# Substitutions in a nanobody directed at a Methylobacterium DUF6894 protein

The nanobody covered a surface of loops, strands and helices on which acidic side chains bordered hydrophobic ones. This surface belonged to a DUF6894 family protein from an unclassified Methylobacterium, and the sequence used may represent a single domain. All structures came from a prediction model, and each effect reflects a comparison of computed interface scores, not a measurement.

Target sequence: MQRFYFDLADGVTTIRDEEGVEAANPDEALEAAEAVIQETRANGELAQLGDGWTLCIRADTETVLAILPVE

Starting nanobody: EVKLVESGGGLVQPGGSLRLSCAASGSISPFLLMGWYRQTPGKQRDLVADIFVRGNTNYGDSVKGRFTISRDNTKNTVYLQMNSLKPEDTAVYYCYGQKLAYPKYWGQGTQVTVSS

Computed backbone of the complex, before any changes:
Amino acid sequence: MQRFYFDLADGVTTIRDEEGVEAANPDEALEAAEAVIQETRANGELAQLGDGWTLCIRADTETVLAILPVE
Amino acid sequence: EVKLVESGGGLVQPGGSLRLSCAASGSISPFLLMGWYRQTPGKQRDLVADIFVRGNTNYGDSVKGRFTISRDNTKNTVYLQMNSLKPEDTAVYYCYGQKLAYPKYWGQGTQVTVSS
């Protein structure tokens, strides 16, 4: 199990994940991140967020694994 | 450790006003969403108001027009101005914060009592 962090950013504001989530590997962390985006869309929160957000998946303070558009 | 601390609750007469504050510590970045829920004994927590990091707001039907939510992202603080208070507003008010869908952060609660 590794700990992965999901930060949300729009170029002006960064919402940094302080706790992270445990996943077995980076592929599972990616699946978890996509599930979070889909849930946020399904529950109407994505519409209230506004445009221009991206989700950044980190393995540690500086190691970025993936960047996903949030739409 | 992220902590949310409420203040400003108390006893007030009907028609009065109170201003609640909730400050977050242990986080150097703002929350995606901050807000307030309230709970009376034996019931689930109900949304009072929330506010997204860009300022979009939502209000519960029973408080629209009487309560105003605002936030100061530089202080990691959310405020609830409660006007025209009624006895049915009596509850424990909980501050709430969310970085992303999970995890969710809750304060310890502050009592608001509206009574003659």

Residues were numbered sequentially along each chain, without an antibody numbering scheme. Every substitution was in the nanobody, and each mutant was made from and compared with the incumbent, the best design up to that point.

## R54W, N56L and A101L

In CDR2, Arg54 formed a salt bridge with target Asp10, hydrogen-bonded to the backbone of Leu49 and Asp51, and lay against Trp53. Nearby Asn56 hydrogen-bonded to target Gln48, while Ala101 in CDR3 grazed target Val36. Making all three hydrophobic was predicted to weaken binding, and no reliable complex emerged. Lost polar interactions in CDR2 were a plausible cause, although the substitutions could not be separated.

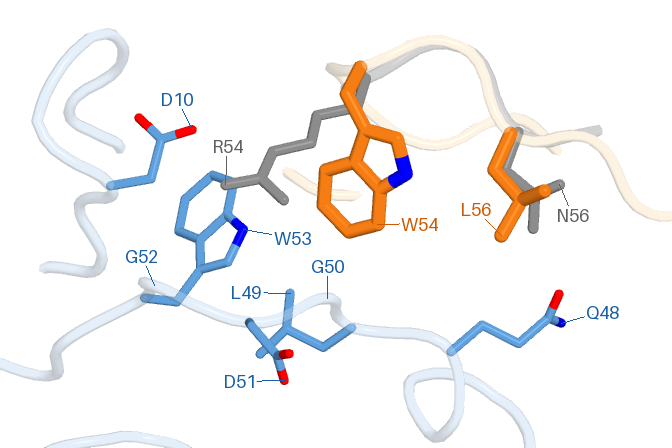
R54W and N56L near target Asp10, Gln48 and Trp53, with old side chains in gray, new ones in orange and target residues in blue. Each close-up shows one of several predicted models, with close polar atoms joined by dashes; the text counts only contacts that most of the models share.

## S27L

Ser27 in CDR1 made only marginal contact with target Glu18. With leucine there, the score was essentially unchanged. Leu27 was just as peripheral. Nanobody Ile28 gained packing and a backbone hydrogen bond with Glu18, and Ser29 reached target Ile15, but Val2 left Glu18 and Leu100 left target Phe6 and Leu8. Gains and losses probably cancelled, and the substitution was not kept.

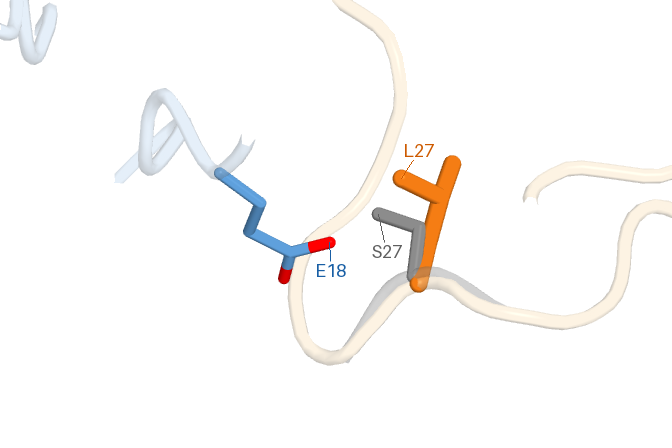
S27L beside target Glu18.

## S29Q

Ser29 in CDR1 hydrogen-bonded to the backbone of target Arg16. The mutant with glutamine, longer but still polar, was far inferior by the score. Its placement on the target was too uncertain to reveal contacts, leaving the cause open.

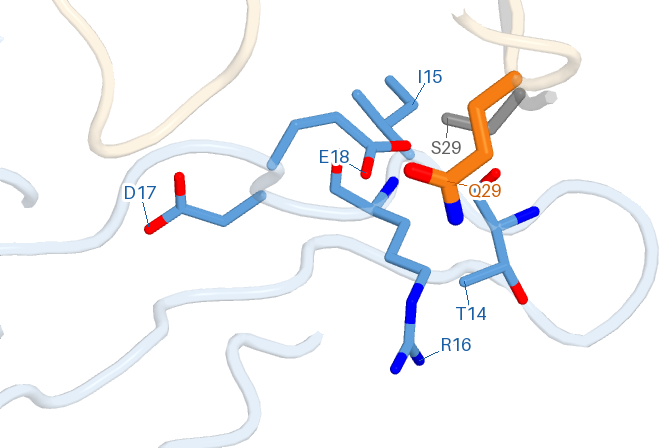
S29Q overlaid on the earlier pose, near target Thr14, Ile15 and Arg16.

## S29Y

The same serine, with its bond to the target Arg16 backbone, was exchanged for aromatic tyrosine. This was predicted to weaken binding greatly. Again no dependable pose was obtained, so the result could not be traced to any particular contact.

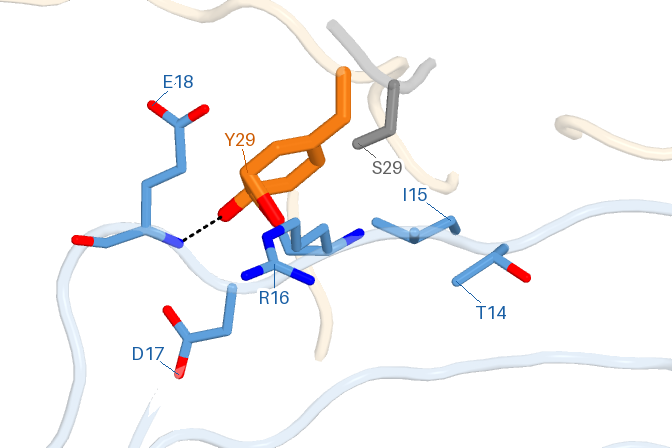
S29Y alongside target residues Thr14 to Glu18.

## L32E

Leu32 in CDR1 rested against target Ile15 and Leu49. Glutamate at this position made the mutant markedly inferior by the score, and the complex could not be modelled with confidence. A carboxylate is costly to strip of water, and these hydrophobic neighbors presumably offered nothing in return.

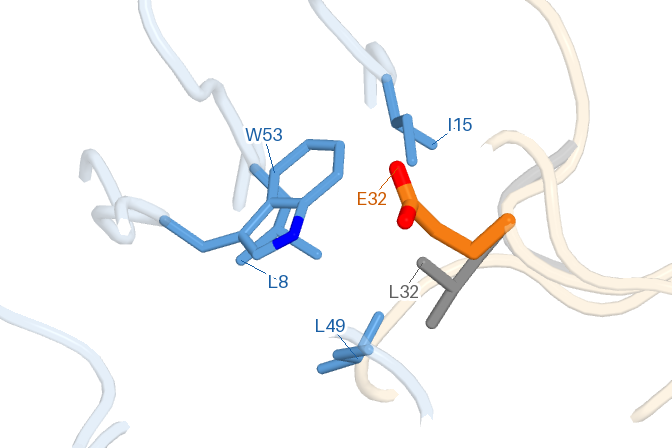
L32E overlaid on the earlier pose, among target Leu8, Ile15, Leu49 and Trp53.

## P30A

Pro30 in CDR1 only brushed target Thr13, Thr14 and Ile15. Alanine was predicted to weaken binding and gave no trustworthy pose. Such light contacts did not explain the loss. Because proline restricts its own backbone, it may have helped hold CDR1 in shape.

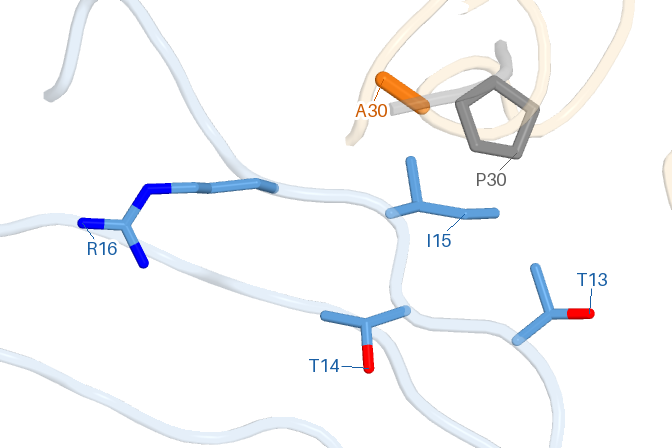
P30A overlaid on the earlier pose, beside target Thr13, Thr14 and Ile15.

## F52D, P103E and Y105R

Phe52 in CDR2 lay on the target helix bearing Glu45, Gln48 and Leu49. In CDR3, Pro103 and Tyr105 both contacted target Glu19, the tyrosine also through a hydrogen bond. The mutant with three charged replacements proved far inferior by the score and had no well-defined binding mode. Each new acid would have faced a target glutamate, so repulsion may have compounded the loss of ring packing.

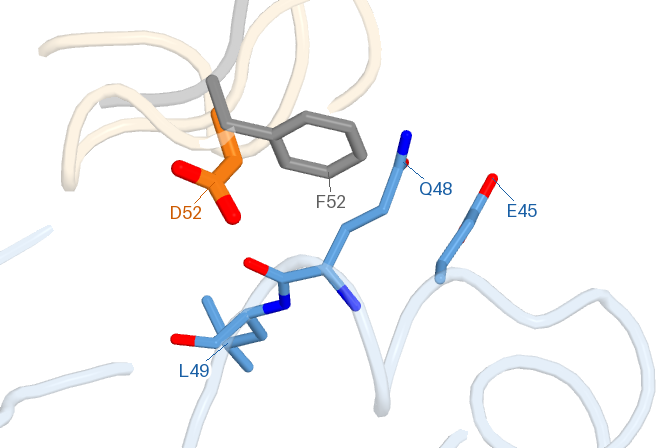
F52D next to target Glu45, Gln48 and Leu49.

## R54M

Arg54, which engaged target Asp10, Trp53 and the backbone of Leu49 and Asp51, was replaced by methionine alone. Binding was predicted to weaken, and the model failed to settle on a pose. Methionine retains a long, flexible chain but can neither pair with an acid nor donate side-chain hydrogen bonds, which suggested that arginine's charged tip mattered.

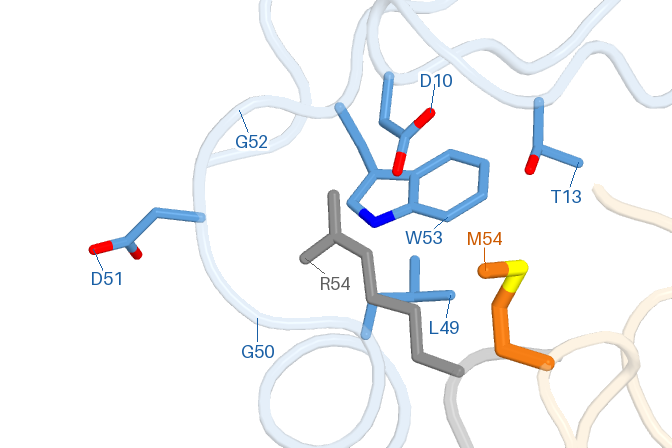
R54M near target Asp10, Leu49, Asp51 and Trp53.

## L32F, F52M and R54M

Leu32 and Phe52 shared target Leu49, with the former also touching Ile15 and the latter Glu45 and Gln48. Both were exchanged for other hydrophobic residues, while methionine replaced Arg54, the partner of target Asp10. The combination was predicted to weaken binding severely and yielded no credible complex. Since R54M alone had cost less, one or both of the other substitutions probably added to the penalty.

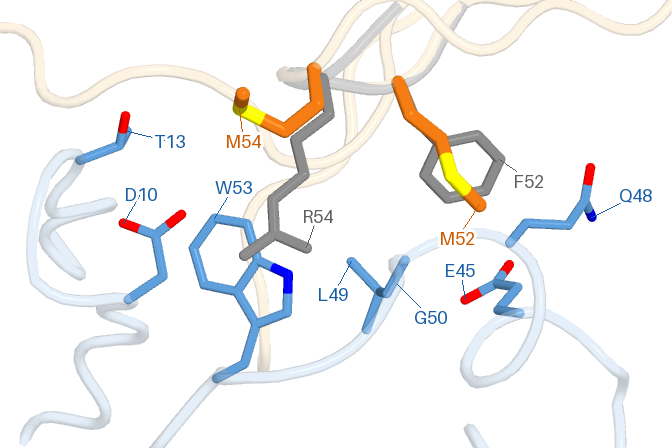
R54M and F52M overlaid on the earlier pose, near target Asp10, Glu45, Leu49 and Trp53.

## L33A

Leu33 in CDR1 had no consistent contact with the target. Shortening it to alanine was predicted to strengthen binding, and this mutant became the incumbent. The alanine also stayed clear of the target, and nanobody Lys99 lost its packing on target Ile15, so contacts did not account for the gain. A smaller side chain may have let the neighboring loops settle more favorably.

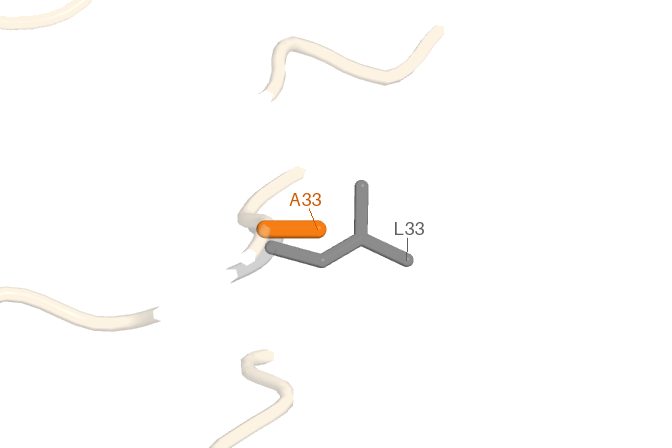
L33A, with no target residue close enough to be drawn.

## A101F

In the L33A incumbent, Ala101 in CDR3 made no regular contact with the target. Phenylalanine left the score about level and was not retained. Its ring reached target Phe6, Ala33 and Val36, and nanobody Ile28 gained a backbone hydrogen bond to Glu18. However, Lys99 lost its bond to the target Arg16 backbone and Tyr105 its packing on Glu19, which may have offset the added hydrophobic contact.

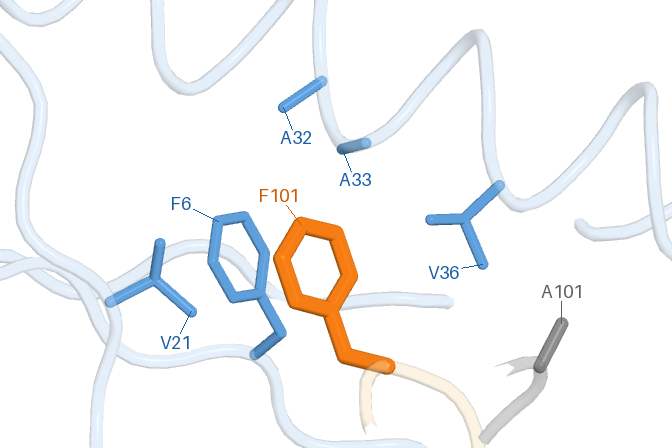
A101F near target Phe6, Ala33 and Val36, with the old nanobody overlaid on the new pose.

## S29E

Ser29, which lay against target Arg16 and hydrogen-bonded to its backbone, was changed to glutamate. No appreciable change in binding was predicted, and the incumbent stood. Glu29 lost the hydrogen bond but packed on target Thr14 and Arg16. Thus neither small size nor that bond appeared essential, at least with L33A present. The arginine's positive charge may have favored glutamate over glutamine or tyrosine, although no salt bridge was seen.

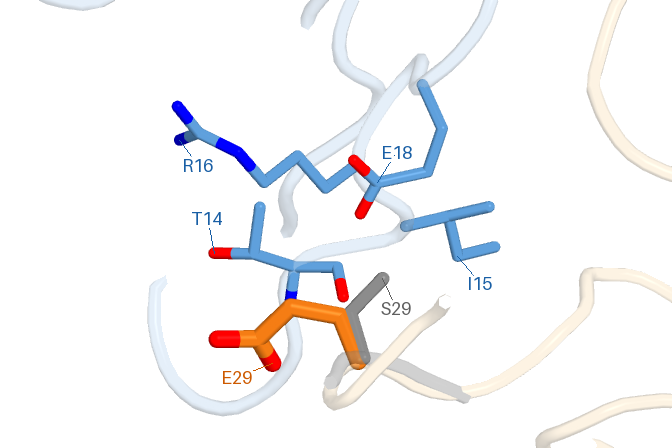
S29E beside target Thr14, Ile15, Arg16 and Glu18.

## L32S, F52L and Y105L

In the incumbent, Leu32 contacted target Leu49, Phe52 covered Glu45 and Gln48, and Tyr105 packed against and hydrogen-bonded to Glu19. Reducing all three side chains gave a much inferior score. Ser32 scarcely reached target Ile15 and Leu49, Leu52 kept only Gln48, and Leu105 disengaged. Nanobody Asn56 and Asn58 also lost their bonds to Gln48. New contacts from Lys99 to target Ile15 and Glu18, and from Leu100 to Thr40, apparently could not compensate for this broad loosening.

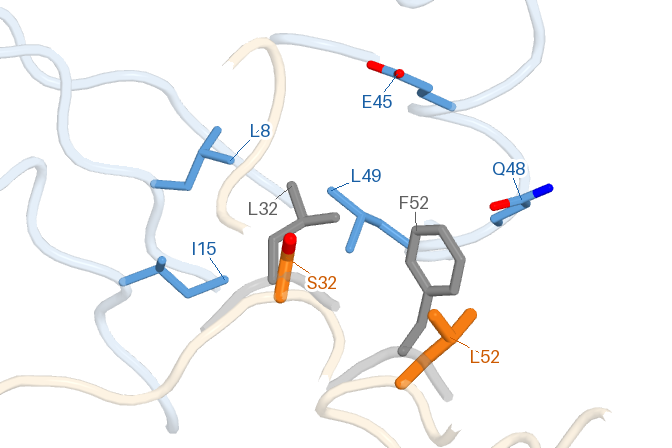
F52L and L32S near target Ile15, Glu45, Gln48 and Leu49.

## G26V, L100M and A101R

Gly26 in CDR1 skimmed target Glu18, Leu100 in CDR3 sat on target Leu8 and Val36, and Ala101 had no stable partner. The triple mutant was inferior by the score. Val26 lost contact, while Met100 kept leucine's partners and added target Leu55. Arg101 packed on target Phe6, Val21 and Val36, formed a salt bridge with Asp17 and bonded to the Gly20 backbone. Nanobody Asn56 and Lys99 also gained polar contacts, but both Ser29 and Lys99 lost their hydrogen bonds to the target Arg16 backbone. Losing these together may have outweighed the additions.

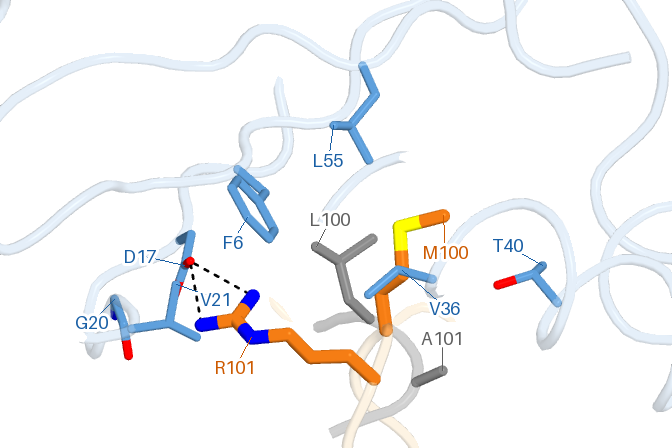
L100M and A101R among target Phe6, Asp17, Gly20, Val21, Val36 and Leu55.

## G26S, L32F and R54F

Serine replaced Gly26, at the fringe of target Glu18. Phenylalanines replaced Leu32, on target Leu49, and Arg54, which engaged Asp10, Trp53 and the nearby backbone. A large weakening of binding was predicted, with no reliable pose. This agreed with the earlier mutants lacking Arg54, although crowding at position 32 could also have contributed.

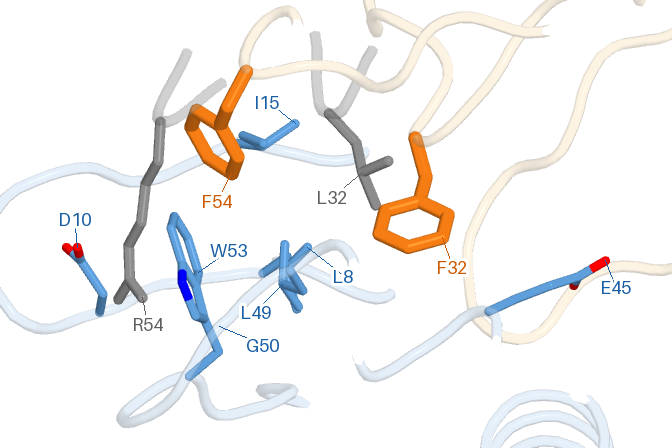
R54F and L32F near target Asp10, Ile15, Leu49 and Trp53.

## Q98K

Gln98 in CDR3 had hydrogen-bonded to target Glu45 in the starting design but was only just in contact with it in the incumbent. The lysine mutant was superior by the score and took over as incumbent, retaining L33A. Lys98 packed against Glu45 and formed a salt bridge with it. Its greater reach and complementary charge were the likely source of the improvement.

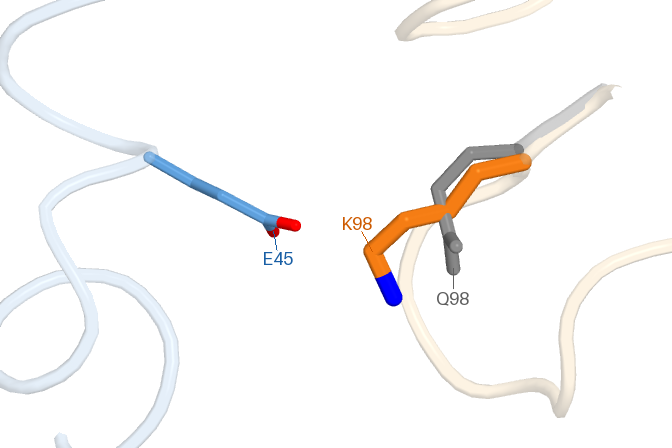
Q98K beside target Glu45.

## S29M, K98R and Y102N

Ser29 contacted target Ile15 and Arg16, bonding to the latter's backbone, and Lys98 paired with Glu45. Tyr102 in CDR3 lay across target Asp17, Glu19, Gly20 and Val21, with hydrogen bonds to Asp17 and the Gly20 backbone. Replacing all three was predicted to weaken binding sharply and left the pose unresolved. Arginine preserved the charge at position 98 and position 29 had already proved sensitive, but no single substitution could be blamed.

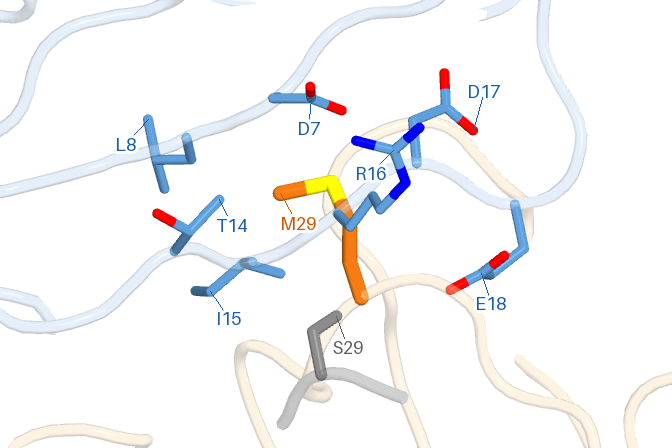
S29M overlaid on the earlier pose, near target Thr14, Ile15 and Arg16.

## I28T, F52Y and Y102R

Ile28 in CDR1 lightly touched target Glu18, Phe52 lay on Glu45, Gln48 and Leu49, and Tyr102 held its contacts with Asp17 and Glu19 to Val21. Together, the substitutions were predicted to strengthen binding, and all were carried forward. Thr28 remained peripheral. Tyr52 stayed on target Glu45 and Gln48, left Leu49 and added a hydrogen bond to Glu45, while Arg102 had no persistent contact. Nanobody Leu32 gained packing on target Leu8, and Lys99 on Ile15. The new hydroxyl, or added positive charge near an acidic surface, may have helped, but neither was tested alone. Tyr102's many contacts were dispensable in this combination.

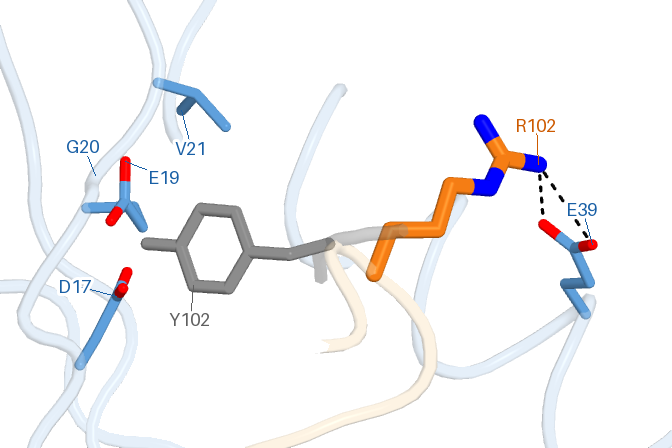
Y102R with target Asp17, Glu19, Gly20, Val21 and Glu39.

## The resulting design and the target's preferences

The best design overall carried I28T, L33A, F52Y, Q98K and Y102R. It was far superior to the starting nanobody by the score, and its interface was predicted with confidence.

Final nanobody: EVKLVESGGGLVQPGGSLRLSCAASGSTSPFLAMGWYRQTPGKQRDLVADIYVRGNTNYGDSVKGRFTISRDNTKNTVYLQMNSLKPEDTAVYYCYGKKLARPKYWGQGTQVTVSS

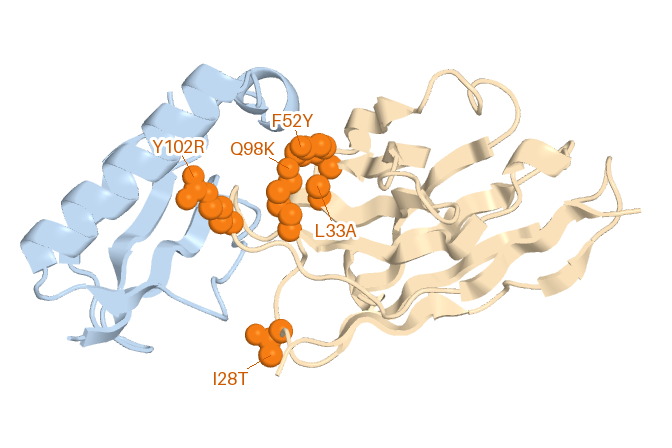
The whole final complex, with the target in pale blue, the nanobody in pale orange and side chains that differ from the start as orange spheres.

The predictions favored positive side chains placed directly against the target's acids: Arg54 at Asp10 and Lys98 at Glu45, accompanied in the final model by Lys99 at Glu18. Along the target helix bearing Glu45 and Gln48, the best design offered an aromatic ring with a hydroxyl at position 52 and hydrogen-bonding amides at Asn56 and Asn58. Nonpolar Leu32, Val53 and Leu100 covered the hydrophobic patch formed by target Leu8, Ile15, Val36, Leu49 and Trp53, while Ser29 and Lys99 bonded to the target Arg16 backbone. Proline at position 30 and alanine at 33 were also preferred, probably for their effects on loop shape.

The predictions disfavored hydrophobic replacements for Arg54, a charge at position 32, and glutamine or tyrosine at position 29, where glutamate was tolerated. Mutants that made position 52 non-aromatic also fared poorly, though always with other substitutions present. Larger side chains at position 101 added contacts without a predicted gain, suggesting that new interactions were worth little on this target when established ones were lost.